Target, an ApeA N-terminal domain-containing protein from a Pseudomonas species (possibly a single domain of the protein): MIDDFKRYLEHMPIKSDVSLSVLKGHLLIEELIWSLIRSKVVSSSELEKTRFSFEQLTYLARALSGDSGDSWVWDSVKKLNRIRNLLAHRLEPKNLNVKLSELYISIQKGLSEEKEISSIALVGELHWYLGALYLSLSARLHVKPKTLLGMSPEELAKIVLNE

Starting design, a 63-residue minibinder: MEEIYVAIFKRAFRSGDNGLKVLEKFLANLVEYLEENGHEEDAKEAKELYEFVKKKREKEEKK

The site was a largely helical, hydrophobic surface. The first of the binder's three helices lay against target F5, Y8, W128 and L135, the second reached target L156, V160 and L161, and the third ran along the target's N-terminal helix. All structures and binding changes described here were computed, and none was measured.

The first variant combined F9L, G16N and L20S and ranked lower than the start. Binder F9, in helix 1, had been nestled among target F5, Y8, W128 and L135, and binder L20, in helix 2, had rested against target I14. The binder's loop residue G16 had no regular partner. The variant could not be placed reliably on the target, so the loss of hydrophobic surface is only a plausible cause, and no one substitution can be blamed.

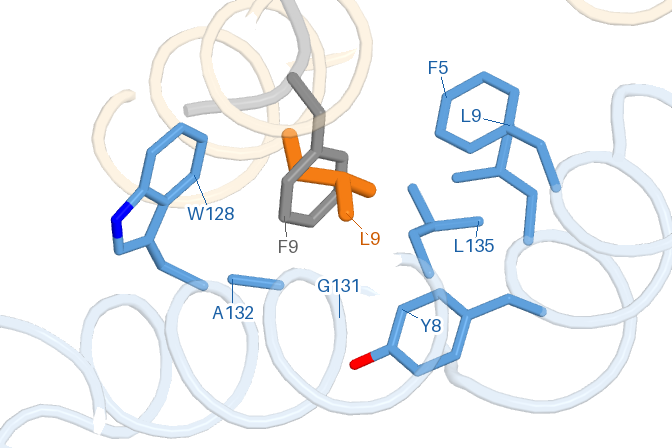
F9L, with the old side chain in gray, the new one in orange, and target residues including F5, W128 and L135 in blue. Here and below, any dashes link polar atoms that lie close in one sampled model; only those that persist from model to model count as bonds in the text.

Y5L, in helix 1, was predicted to bind more weakly than the start. The tyrosine had lain against target M1 and F5. Leucine lacks its reach and flat aromatic face, which may have mattered, although the modelled complex was too uncertain to confirm this.

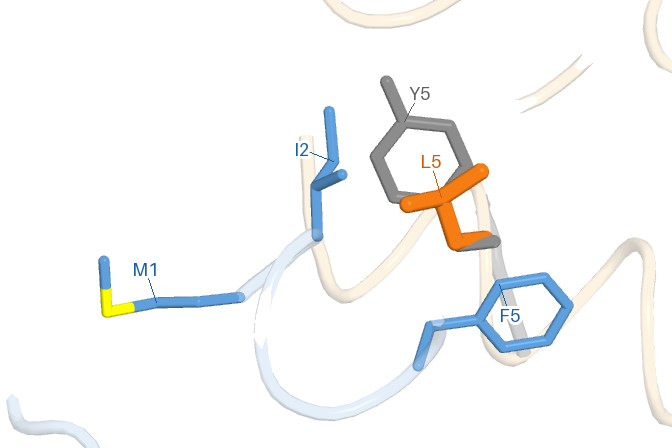
Y5L beside target M1, I2 and F5.

With E3K, F9M and L49M together, predicted binding was reduced relative to the start. These reversed a charge beside target P145 and P153, removed the ring near target W128, and put a more flexible side chain on helix 3 opposite target I2 and F5. No dependable arrangement emerged, and the effects cannot be separated.

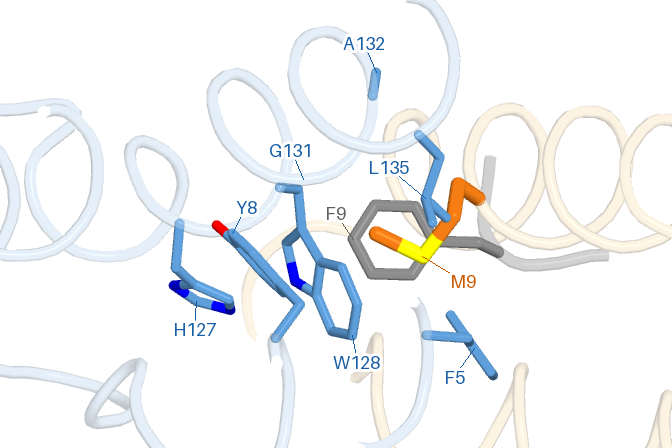
F9M among target residues including F5, Y8, W128 and L135.

F9W alone was predicted to bind far more tightly than the start and became the running best. The tryptophan kept all the phenylalanine's neighbours, added target L9, and formed a hydrogen bond to the backbone of target W128. Around it, binder A12 and L23 gained contact with target W128, and binder I4 with target V160. The larger indole probably filled the pocket more completely, while its NH supplied a donor that phenylalanine lacks.

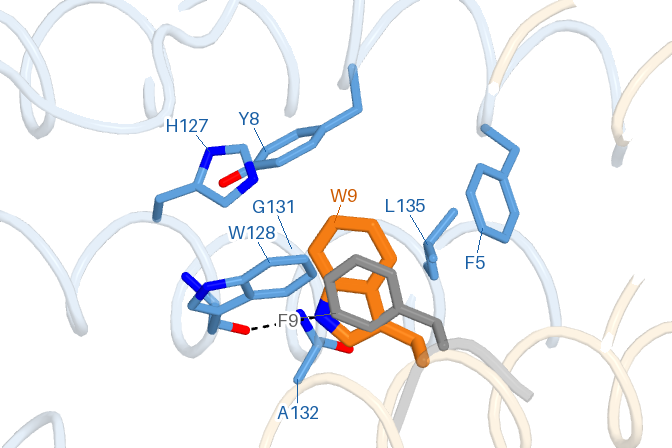
F9W with target F5, Y8, H127, W128, G131, A132 and L135.

On that tryptophan background, S15P, F26G and N37H ranked far lower. Binder F26, in helix 2, had covered target V160 and L161, which glycine hardly reached. Binder H37 picked up target L149, position 15 stayed out of contact, and binder I4 shifted to different partners. Losing the ring may have been costly, but glycine and proline can also destabilize helices, so the cause is ambiguous.

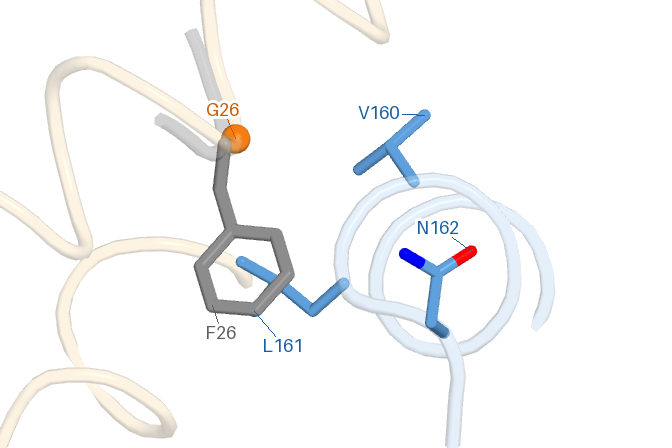
F26G next to target V160, L161 and N162.

K56D, in helix 3, was predicted to be harmful. The lysine had stretched across target L9 and I14 and hydrogen-bonded to the backbone of that leucine, whereas aspartate only grazed it. A short carboxylate can neither provide the same aliphatic surface nor donate to a backbone carbonyl, which likely explains the result.

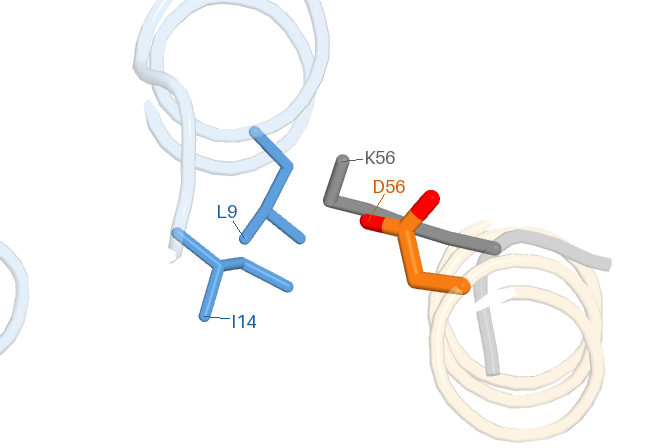
K56D facing target L9 and I14.

The variant carrying V6H, F26L and D42W was predicted to bind far worse than the running best. Binder H6 kept the valine's contact with target L135 and added S136, and binder W42 brought a previously unengaged helix 3 position up to target L149. However, binder L26 no longer reached target L161, and binder I4 lost target V160. The added contacts evidently did not compensate for the accompanying changes.

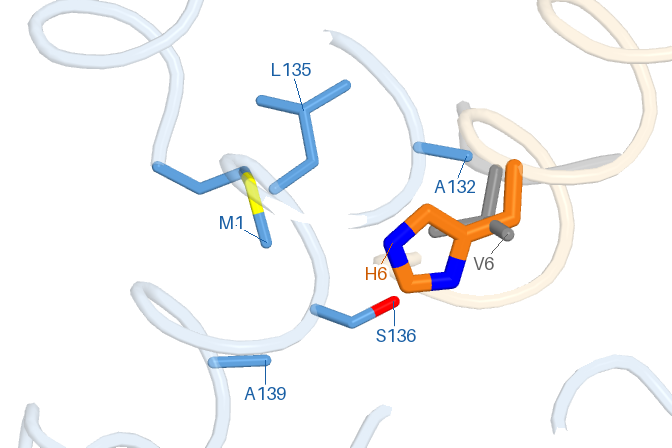
V6H near target M1, A132, L135, S136 and A139.

G19Q, in helix 2, reduced predicted binding. The glycine had just brushed target W128, and glutamine found no lasting partner. Binder L23 lost target W128, and binder N29 lost its hydrogen bond to the backbone of target V160. A side chain here may have nudged helix 2 out of position.

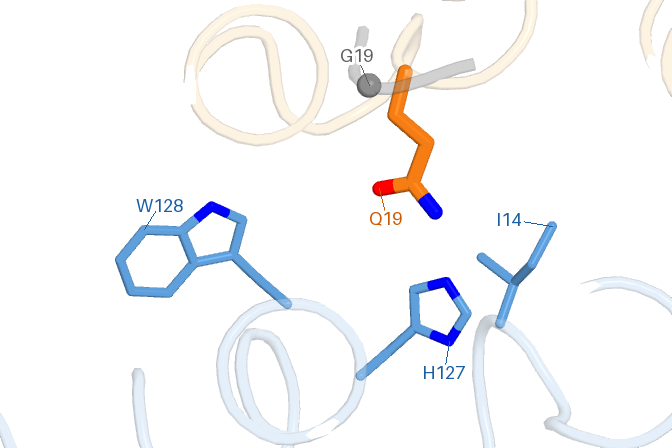
G19Q with target I14, H127 and W128.

V6T, in helix 1, ranked far lower than the running best. Valine had sat against target L135, but threonine left it and made only glancing contact with target M1. Binder W9 also lost target H127, and binder L23 lost target W128. Because threonine is nearly the same shape as valine, the likely problem was a hydroxyl replacing a methyl group in nonpolar surroundings.

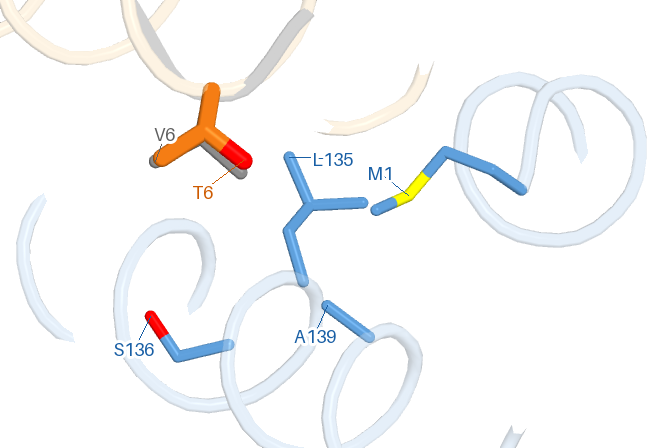
V6T beside target M1, L135, S136 and A139.

Predicted binding was greatly reduced by I8E. This helix 1 isoleucine had only skimmed target V160 and L161, and glutamate made no consistent contact. Yet binder I4, R11 and Y33 lost target A157, L161 and L156, respectively. A charge at the edge of this hydrophobic patch may have disturbed the packing across it, even though the original direct contact was light.

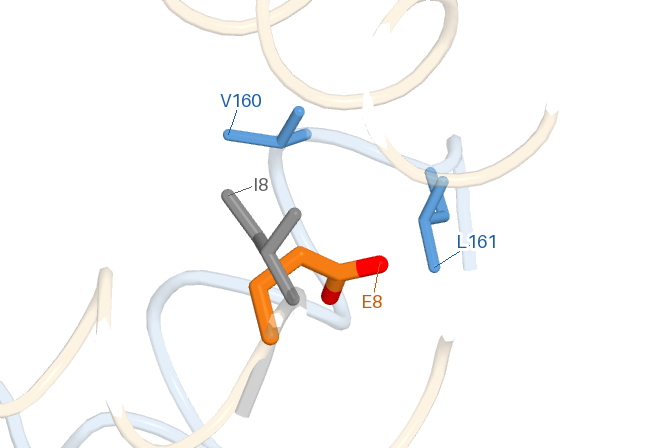
I8E opposite target V160 and L161.

G19V was predicted to be very harmful. Where glycine had allowed a close approach to target W128, valine gave no trustworthy placement of the binder, leaving no new contacts to inspect. Taken with the glutamine variant, this suggests there was little room for a side chain at position 19, whether polar or hydrophobic.

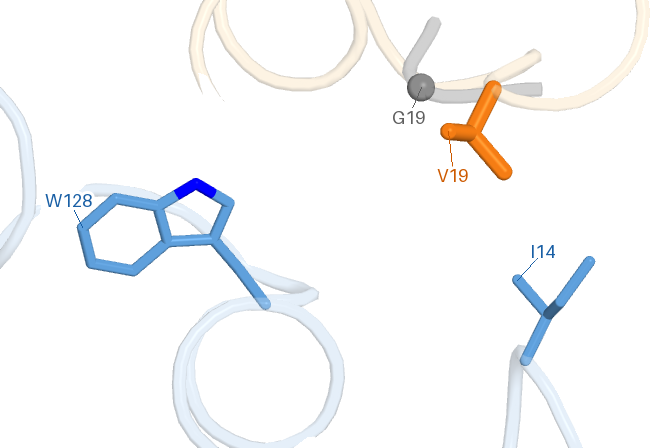
G19V with target I14 and W128.

Together, F26W, H39N and L49I ranked far lower than the running best. Binder W26 still met target V160 and L161, and binder I49 still met target I2, F5 and K6, but binder N39, in a loop, gave up the histidine's contact with target L149. Hydrophobic contacts from binder I4, Y5 and L23 also disappeared, while binder K10 gained a salt bridge to target E113. Altered side-chain shapes may have shifted the overall fit, though the responsible substitution is unknown.

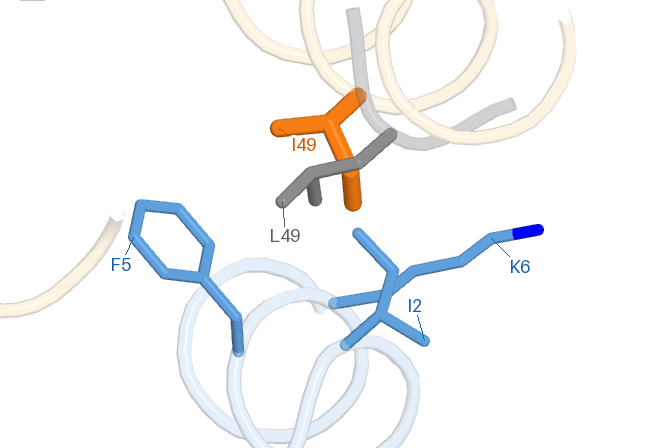
L49I against target I2, F5 and K6.

V6F was predicted to bind far more weakly. The ring retained target L135 and extended to M1, S136 and A139, but binder Y5 lost target M1 and I2, and binder W9 lost target H127. Phenylalanine seems to have gained its contacts by crowding its neighbours. Along with the histidine and threonine variants, this points to a position suited to something both small and nonpolar.

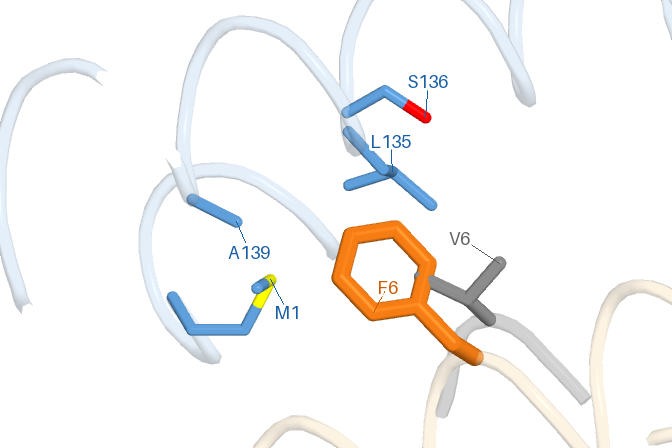
V6F among target M1, L135, S136 and A139.

E2D, F13L and F52Y improved predicted binding, and all three joined W9 in the new running best. Binder D2 kept the glutamate's contacts with target M1 and A139. Binder L13, also in helix 1, held target W128 and Y129 but released L111. In helix 3, binder Y52 lost target E10, stayed against K6 and L9, and gained a hydrogen bond to the backbone of target K6. That bond is an appealing explanation, since tyrosine adds a donor while preserving the ring, but no variant isolated it.

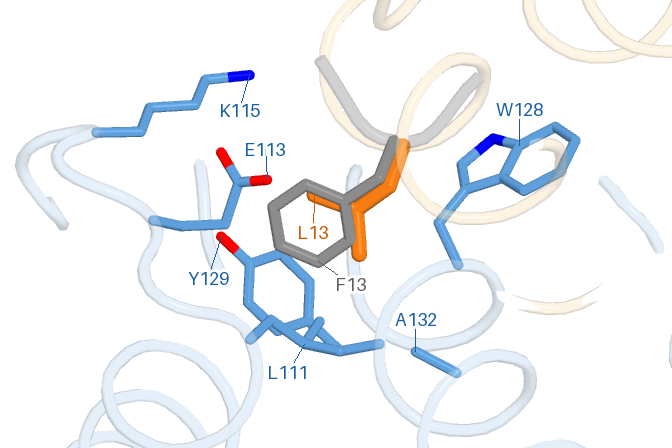
F13L near target residues including L111, W128 and Y129.

Against this design, M1F, K10H and E45Q were predicted to bind worse. Binder M1 had touched target L148, whereas phenylalanine there had no stable partner. Binder H10 remained beside target L111 but lacked the lysine's hydrogen bond to its backbone, and binder Q45 kept the glutamate's contact with target I2. Either lost interaction could have contributed.

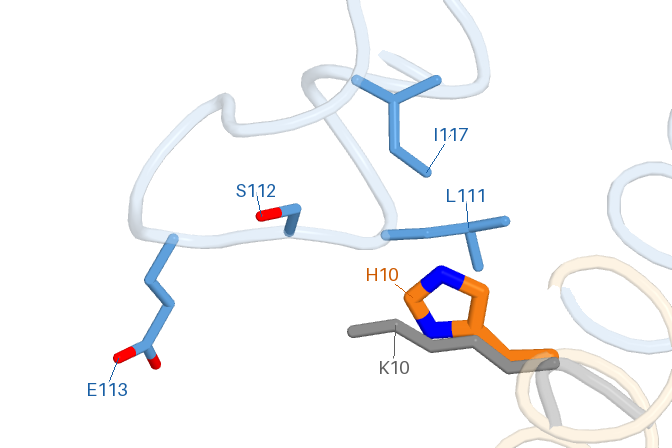
K10H with target L111, S112, E113 and I117.

Y5F ranked lower than the running best. The ring still lay against target M1, I2 and F5. Farther away, binder K56 lost its nonpolar contact with target L9, and binder E48 was no longer near the similarly charged target D3. The contacts do not clearly explain why the hydroxyl mattered.

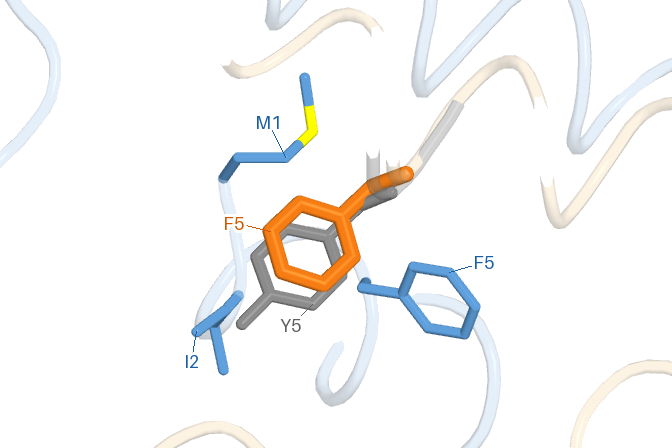
Y5F beside target M1, I2 and F5.

I4V left predicted binding essentially unchanged and was not carried forward. The shorter helix 1 side chain kept target L156 and lost A157. The extra methyl group of isoleucine apparently contributed little, provided a branched hydrophobic residue remained.

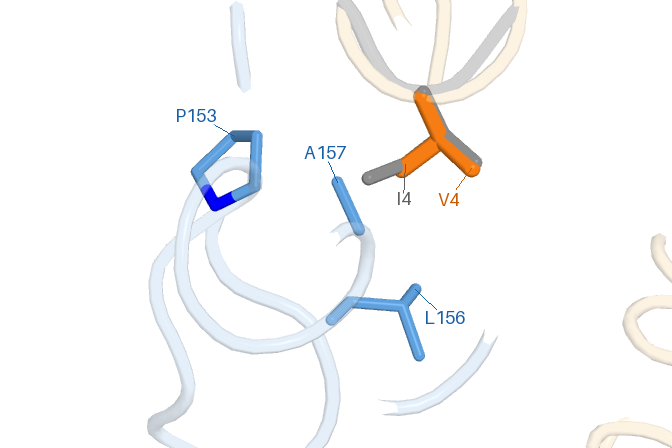
I4V facing target P153, L156 and A157.

W9Y was predicted to bind far worse than the running best. Tyrosine stayed in the pocket but lost target Y8 and L9, as well as the hydrogen bond to the backbone of target W128. Binder L23 and L49 also lost target W128 and K6, respectively. Although tyrosine is aromatic and can donate a hydrogen bond, it probably had neither the breadth nor the donor geometry of the indole.

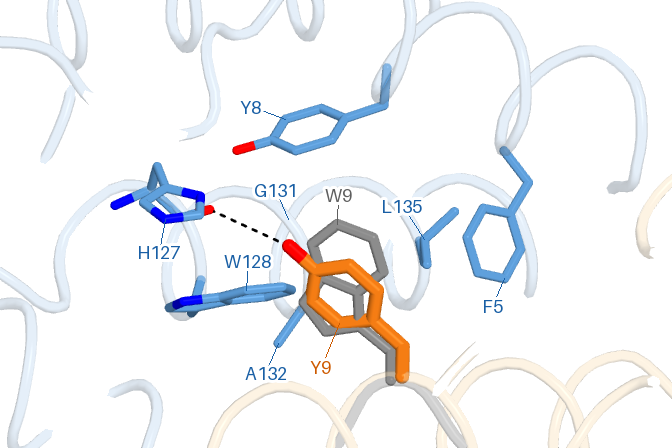
W9Y among target residues including F5, Y8, W128 and L135.

The best design overall carried E2D, F9W, F13L and F52Y. It ranked far higher than the start, and its interface was modelled with confidence.

Final sequence: MDEIYVAIWKRALRSGDNGLKVLEKFLANLVEYLEENGHEEDAKEAKELYEYVKKKREKEEKK

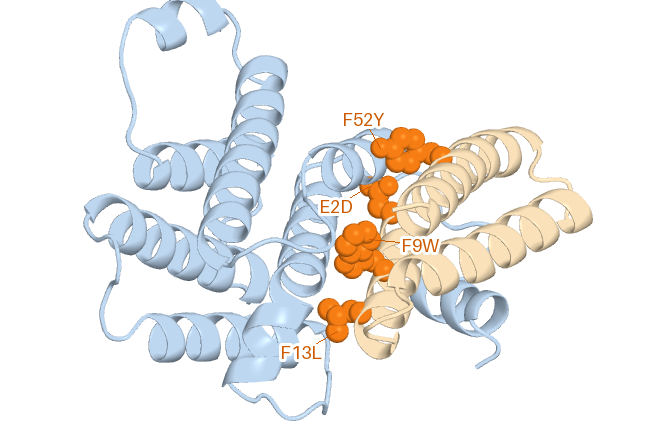
The whole final complex, with the target in pale blue, the binder in pale orange, and the side chains that differ from the start as orange spheres.

The predictions favor a binder anchored by tryptophan at position 9, filling the pocket lined by target F5, Y8, L9, W128 and L135 and bonding to the backbone of target W128. Around that anchor they favor tyrosine at binder position 5, a small nonpolar valine at 6, and glycine at 19. Facing target L156 through L161, they favor a hydrophobic binder surface, with isoleucine or valine at 4, isoleucine at 8 and probably phenylalanine at 26. Donors that reach the target backbone also appear useful, most clearly binder K56 and possibly K10 and Y52, although Y52, D2 and L13 were supported only as a group.

The predictions disfavor a smaller residue at binder position 9, polarity or bulk at 6, a side chain at 19, and an acid at 8 or 56. Extra contacts alone were a poor guide: the single substitution that most improved predicted binding kept its existing partners and brought other binder residues into contact as well.